# Fitting a Nanobody to a Greasy Patch Ringed with Acids

The target is an acyl-CoA thioesterase from Bacillota, an enzyme of the family that splits acyl-CoA into a free acid and coenzyme A. The binder is a nanobody, and residues in both chains are numbered sequentially along the sequences shown.

The site poses a mixed chemical problem. Target helices offer hydrophobic L35, V40, A43 and V44, and a neighbouring strand adds V54, T55 and T56. Around them sit acidic D39, D53, E117 and E119, along with one basic residue, R47. A binder has to deal with grease and charge at once, mostly through its long CDR3 loop.

Both the structures and the verdicts on binding are computed from modelled complexes, not measured. Whether any of these designs really binds is unknown.

Target sequence: MIMTKRWQDSYTEQVQILMPEHINGANRLFGGRLLSWIDVVAAVTARRHSGYDVTTACVDHLQFLGPAHMNDTVLLTGRITWTGRTSMEVRVDTYTETRGVRKHVNRAYLVMVAIDENETPVKVPSLLIETEEDKAEWEAAEKRKEERNRKRAEG

Starting nanobody: EVQLVESGGGLVQAGDSLRLSCTASGRTLSIRAMAWFRQAPGKEREFVSVIRWLDGSTDYADSVRGRFSISADSAKNTVYLQMNSLKPEDTAVYYCAVRLNFSFRLSRREGSYDHWGQGTQVTVSS

A model of the two together, with the target as the first chain:
Amino acid sequence: MIMTKRWQDSYTEQVQILMPEHINGANRLFGGRLLSWIDVVAAVTARRHSGYDVTTACVDHLQFLGPAHMNDTVLLTGRITWTGRTSMEVRVDTYTETRGVRKHVNRAYLVMVAIDENETPVKVPSLLIETEEDKAEWEAAEKRKEERNRKRAEG
Amino acid sequence: EVQLVESGGGLVQAGDSLRLSCTASGRTLSIRAMAWFRQAPGKEREFVSVIRWLDGSTDYADSVRGRFSISADSAKNTVYLQMNSLKPEDTAVYYCAVRLNFSFRLSRREGSYDHWGQGTQVTVSS
């Protein structure tokens, strides 16, 4: 049984080409379309880490940082930043790419929960913290978790 | 939040067809799947059909497979249930439900759905 995994073990990339059906009349990517792509990348990343099907518990810090144009290449990347007992945080970065020039346009954090065939949460492997960047990502994820908990208690 | 309004229910005869619709309003960008459930008098509510917003994948309860068809119009945030070859056993209140959390799974379980409509009555007479 694998008790600990590296974020690189589950790292996920997805490539899309922006088509007319993806862009609204103001030359902006439909938010629902982008969220769908983000959901899939996050779910695949979390499924690779946990070895189980997953479901999204929440989406945090969804930011759209720039315009998107038809025929841009869109790259989405997913990596695990943090793990709890049955949950995982996945950071999904979205880039547009034109003639080899990549521009960062969105970053989202999704909390995913591993589930069995009865949709009951199951334990996931721990995340190995290897670098200062890994540690920084973990600490930032813990702050995001604390803020979510604080808002839930206030609300 | 997401609000759901069902319509299209009514009284029909066995063998007839009926089309239900359910329109979502509010924070509809969060929609990931929409489903139909039904509850006959004295029975527990049961799964009928589901469609996943991402790719249009569908699932059906065995009792309705081949007779009922679920479809969606994402531009209108509306799901439809086309019910053909209706039987008295199809008599029930039909509920629309929405799932806001993504999953690869097309869940048949009530607990997987976050918001529910008030229901629309379908009565199939002999």

The starting design is the first current lead. Each step is compared with the current lead of the moment.

## CDR3 against the strand and the acidic loops

Step 1. Problem: Binder S107 hydrogen-bonds to target E119. What happens with S107R, which puts a long, positive side chain there?

Solution: S107R is a better predicted binder and becomes the current lead. R107 forms a salt bridge with D53 and packs against E119, while R105 loses its hydrogen bonds to the backbone of D116 and E117. The likely gain is positive charge facing an acidic stretch.

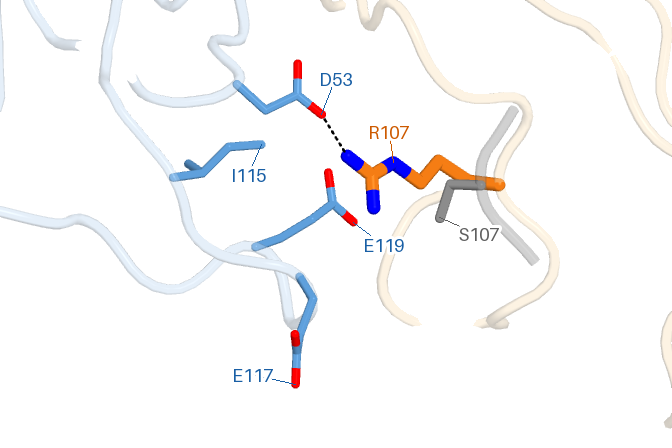
Close-up of S107R with target residues D53, I115, E117 and E119 (old side chain gray, new one orange, target blue). Here and below, any dashes link polar atoms that lie close in one sampled model; the text counts only contacts that most of the models share.

Step 2. Problem: Binder R99 hydrogen-bonds to T55 and makes a salt bridge with E119. Can an aromatic ring take over, as in R99F?

Solution: Computed binding goes down sharply, and the current lead stays. The model cannot place F99 with any confidence, so its contacts can't be read. Phenylalanine has no charge to pair with E119, which probably matters here.

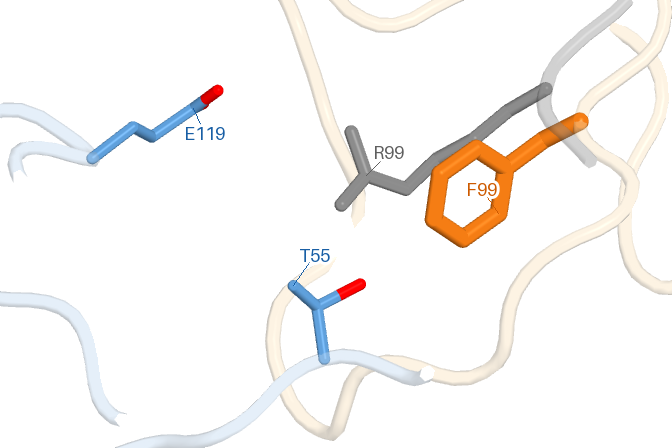
Close-up of R99F with target residues T55 and E119.

Step 3. Problem: Binder F104 packs against A43, V44, R47 and V54. Would a small polar side chain serve in its place, as in F104N?

Solution: The replacement is predicted to weaken binding greatly, so F104 is kept. N104 has no reliable modelled position. A polar amide is probably a poor match for a largely hydrophobic pocket.

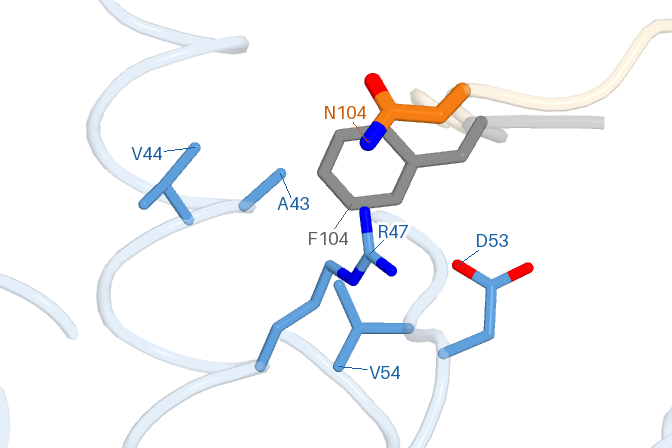
Close-up of F104N with target residues A43, V44, R47, D53 and V54.

Step 4. Problem: Binder R109 hydrogen-bonds to the backbone of N118 and pairs its charge with E119. Does the interface need that side chain, or will R109G do?

Solution: R109G is less likely to bind, by the model, and is not carried forward. G109 holds no lasting contact with the target, though F104 now also packs against D53. Losing the charge that pairs with E119 is the probable cost.

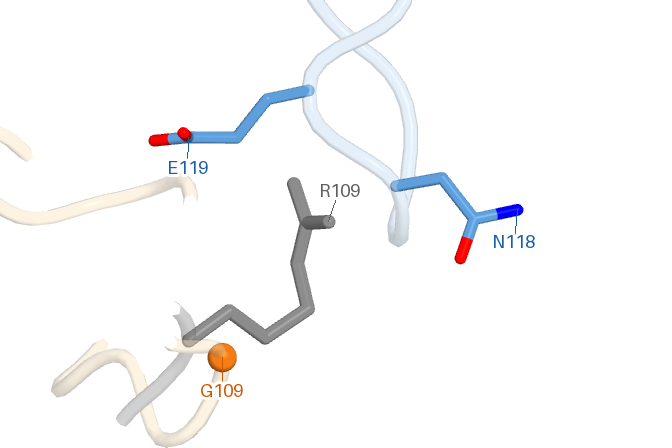
Close-up of R109G with target residues N118 and E119.

## CDR1 and CDR3 over the D39 helix

Step 5. Problem: Binder R32, in CDR1, forms a salt bridge with D39. Binder F102 packs against D39 and A43, and its backbone hydrogen-bonds to T55. What if both change at once, R32T with F102M?

Solution: The pair is predicted to diminish binding by a wide margin, and the current lead stands. Neither new residue is placed confidently. T32 cannot offer D39 a positive charge, which may be part of the loss, but the step cannot divide the blame between the two.

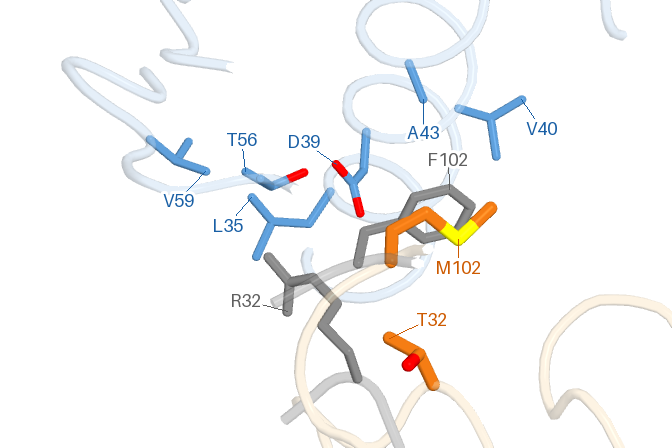
Close-up of F102M and R32T with target residues L35, D39, V40, A43, T56 and V59.

Step 6. Problem: The same F102 is now replaced by a charged residue, F102K, together with R109S, which removes the arginine that reaches N118 and E119. Can the interface absorb both?

Solution: This double replacement is a far poorer predicted binder and is dropped. The model gives no dependable position for K102 or S109. Two things change together, trading an aromatic ring for a charge and giving up a charge near E119, so the separate effects stay unknown.

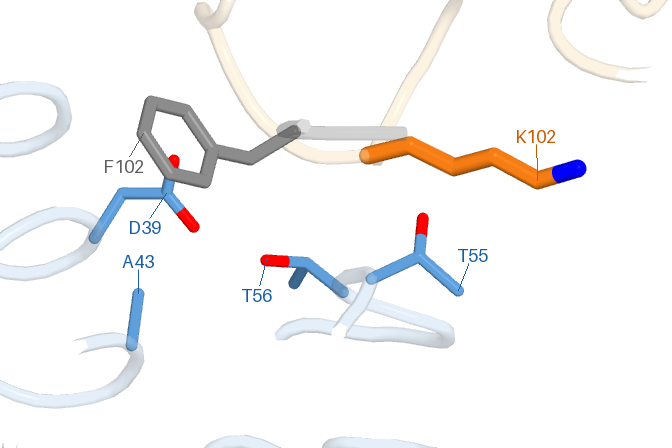
Close-up of F102K with target residues D39, A43, T55 and T56.

## CDR2 beside V40, and its CDR3 neighbour

Step 7. Problem: Binder L54, in CDR2, packs against V40. Does trimming it slightly, with L54V, matter?

Solution: Computed binding stays about level, so the current lead is unchanged. V54 of the binder packs against S36 as well as V40, and F104 picks up contact with D53. One hydrophobic side chain has replaced another, which probably explains the small effect.

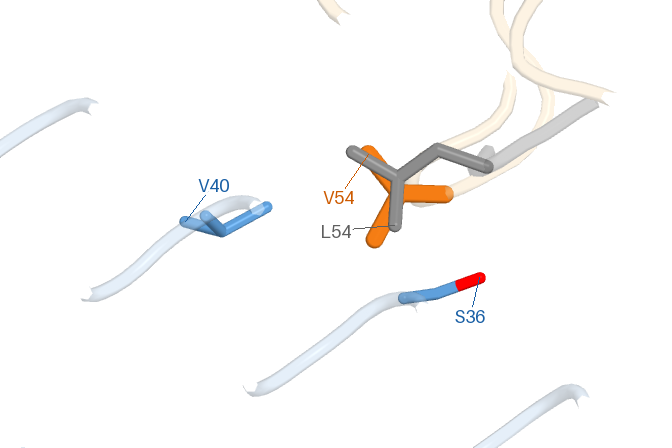
Close-up of L54V with target residues S36 and V40.

Step 8. Problem: F104 still fills the space by A43, V44, R47 and V54. What if its side chain is removed altogether, as in F104G?

Solution: By the model, the design becomes much less likely to bind, and F104 remains. The position of G104 is too uncertain to interpret. Glycine has no side chain with which to cover the hydrophobic patch, a likely reason for the drop.

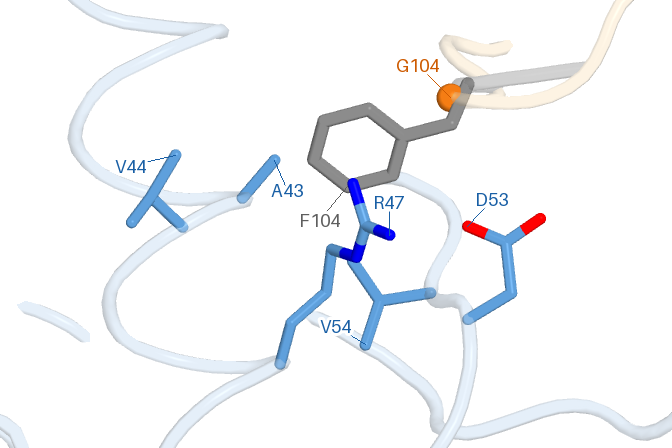
Close-up of F104G with target residues A43, V44, R47, D53 and V54.

Step 9. Problem: Back in CDR2, L54 touches V40. How much does that contact contribute, if L54A cuts it down to a stub?

Solution: No real change is predicted, and the replacement is not adopted. A54 makes only glancing contact with S36 and V40. Leucine's extra bulk therefore seems to add little here.

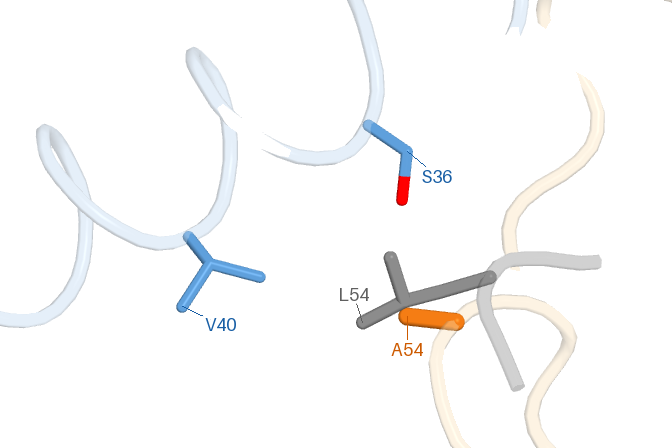
Close-up of L54A with target residues S36 and V40.

## The basic and polar side of CDR3

Step 10. Problem: R107 of the current lead bridges to D53 and packs against E119. Is its length enough without its charge, as R107L would test?

Solution: Computed binding falls steeply, so R107 stays. L107 has no well-defined modelled contacts. Leucine can neither pair with D53 nor hydrogen-bond to E119 as the original serine did, which probably leaves it ill suited to these acids.

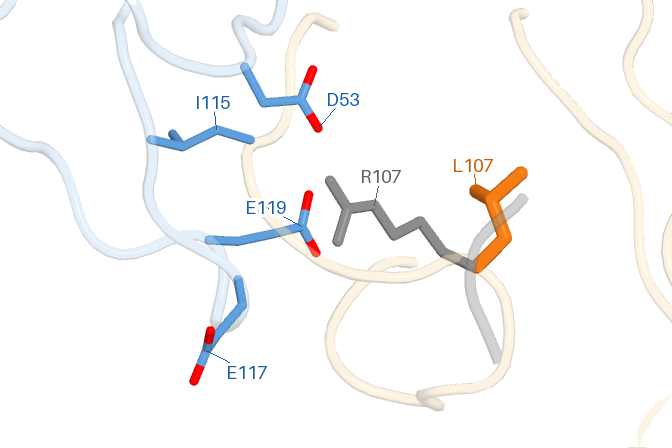
Close-up of R107L, laid onto the earlier design's pose, with target residues D53, I115, E117 and E119.

Step 11. Problem: R99 holds T55 and E119. Could a smaller ring that can still hydrogen-bond, R99H, do the same work?

Solution: R99H is predicted to weaken binding severely, and the current lead holds. The model offers no clear placement for H99. Histidine is mostly uncharged at neutral pH, so it is probably a weak partner for E119.

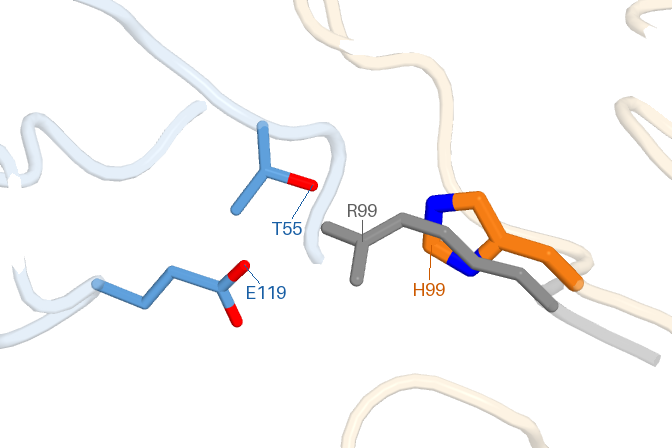
Close-up of R99H with target residues T55 and E119.

Step 12. Problem: Binder S112 hydrogen-bonds to E119, while L29 in CDR1 only grazes L35. What follows from replacing both, L29M with S112K?

Solution: The pair is a poorer predicted binder and is set aside. M29 still only grazes L35. K112 gains a salt bridge with E119, packs against it and hydrogen-bonds to the backbone of N118. Those added contacts don't explain the decline, and the two replacements are not separated.

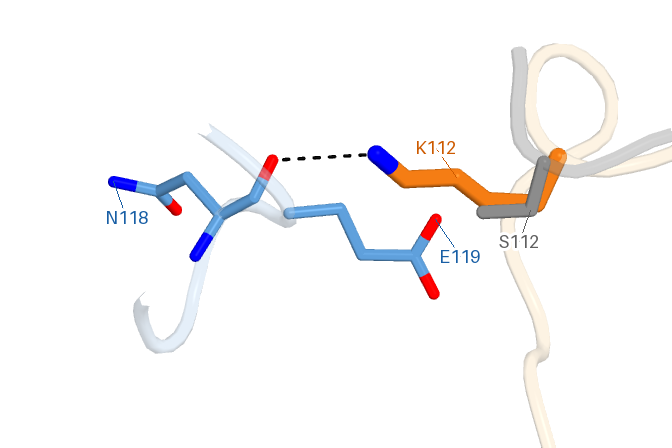
Close-up of S112K with target residues N118 and E119.

## CDR3 from the helix to E119

Step 13. Problem: F104 lies against A43, V44, R47 and V54. Does keeping the ring but adding a hydroxyl, F104Y, preserve the fit?

Solution: It is predicted to diminish binding drastically, so phenylalanine is retained. Y104 still packs against A43 and R47 but no longer against V44 or V54. The added polar group is probably unwelcome beside those valines.

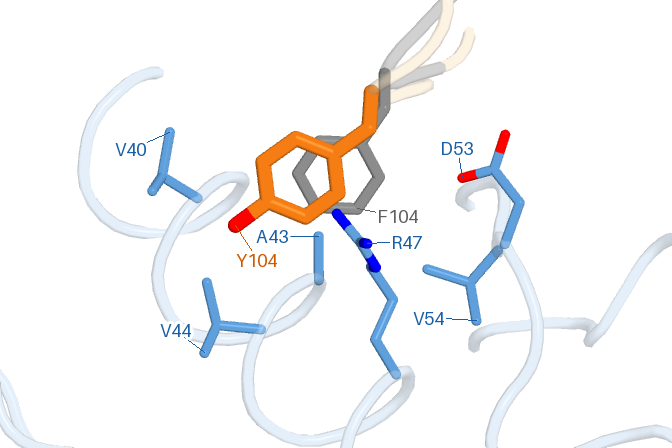
Close-up of F104Y with target residues V40, A43, V44, R47, D53 and V54.

Step 14. Problem: S112 makes one hydrogen bond to E119. What does S112R do when tried alone?

Solution: Computed binding goes down, and S112 is kept. R112 forms a salt bridge with E119, packs against it and hydrogen-bonds to the backbone of N118. More contacts, then, without a better prediction. Perhaps another positive charge is surplus where R99 and R109 already pair with E119.

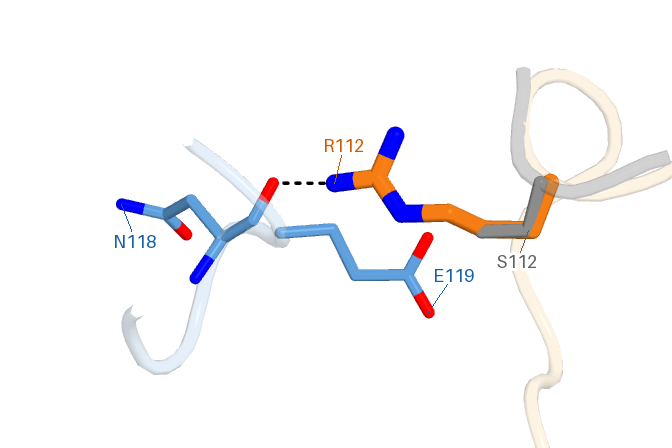
Close-up of S112R with target residues N118 and E119.

Step 15. Problem: Position 104 faces mostly hydrophobic residues, plus R47. Can a long side chain with a charged tip, F104K, work there?

Solution: The model rates it far less likely to bind, and the current lead is untouched. K104 cannot be placed reliably. A positive charge probably suits neither the hydrophobic patch nor nearby R47.

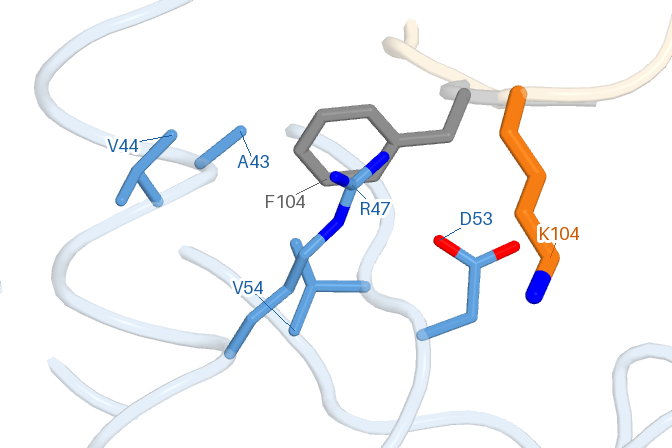
Close-up of F104K with target residues A43, V44, R47, D53 and V54.

## CDR2 and CDR3 together

Step 16. Problem: L54 packs against V40, and binder D114 has no lasting contact with the target. What if CDR2 gains a ring through L54F while D114S removes a negative charge?

Solution: Together they are predicted to strengthen binding greatly, and the pair becomes the current lead. F54 packs against V40 as leucine did, S114 still lacks a lasting contact, and the backbone of F102 gains a hydrogen bond to T56. These modest changes don't account for so large a gain, nor show which replacement brings it.

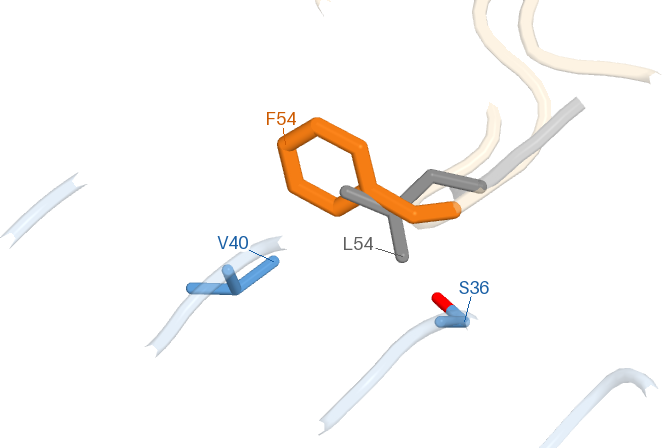
Close-up of L54F with target residues S36 and V40.

Step 17. Problem: R99 holds T55 and E119. R107 bridges to D53, hydrogen-bonds to the backbone of E117 and packs against E119. Can uncharged residues replace both, as R99T with R107Y?

Solution: Computed binding drops heavily, and both arginines stay. Neither T99 nor Y107 has a trustworthy position. The loss of two positive charges facing acids is a likely cause, though the shares can't be told apart.

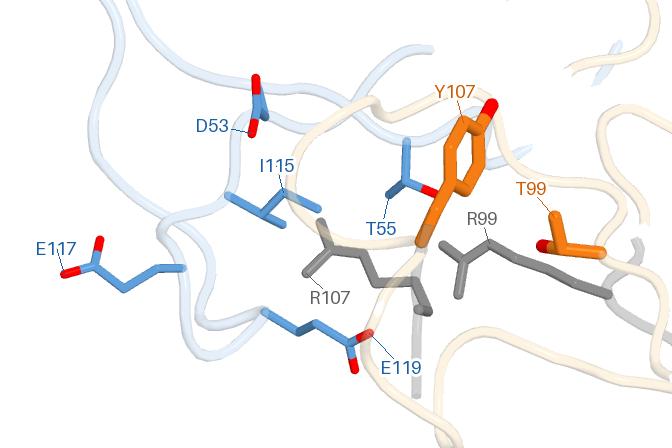
Close-up of R107Y and R99T with target residues D53, T55, I115, E117 and E119.

Step 18. Problem: F54 of the current lead packs against V40. Is its ring needed, or will a branched hydrophobic side chain do, as in F54I?

Solution: F54I is predicted to weaken binding, so F54 remains. I54 packs against S36 and V40, and F104 gains contact with D53, but the F102 backbone hydrogen bond to T56 disappears. The larger aromatic surface of phenylalanine may be what isoleucine lacks.

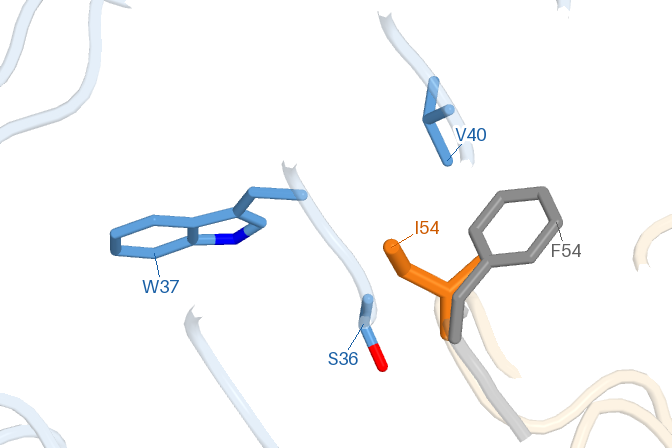
Close-up of F54I with target residues S36, W37 and V40.

## The overall best design

The best prediction belongs to the design from step 16, which carries S107R, L54F and D114S. It is a far better predicted binder than the start, although its modelled interface earns only moderate confidence.

Final nanobody: EVQLVESGGGLVQAGDSLRLSCTASGRTLSIRAMAWFRQAPGKEREFVSVIRWFDGSTDYADSVRGRFSISADSAKNTVYLQMNSLKPEDTAVYYCAVRLNFSFRLRRREGSYSHWGQGTQVTVSS

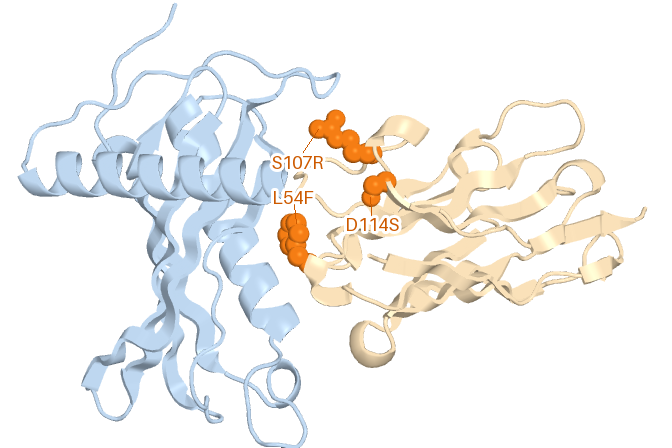
The whole final complex, target pale blue and binder pale orange, with the side chains that differ from the start as orange spheres.

## What this target wants from a binder

The predictions favor a hydrophobic aromatic core with arginines around it. Position 104 is the most thoroughly tested: phenylalanine is favored against A43, V44, R47 and V54, while asparagine, glycine, lysine and even tyrosine all fare far worse. F102 probably belongs to the same core, but it was only ever replaced alongside another residue.

Toward the acids, arginine is favored at 99, facing E119, and at 107, facing D53 and E119. R109 also appears useful. R32 pairs with D39, though its own share is untested. Yet positive charge is not welcome everywhere: at 112, serine is favored over arginine, and probably over lysine, even though both reach E119.

At 54, leucine, valine and alanine are nearly interchangeable in the earlier lead. Phenylalanine is favored over isoleucine in the later one, but how much of the large gain belongs to F54 and how much to S114 remains open.

The predictions advise against polar or charged residues in the core, uncharged substitutes at 99 and 107, and judging a replacement by its number of contacts alone.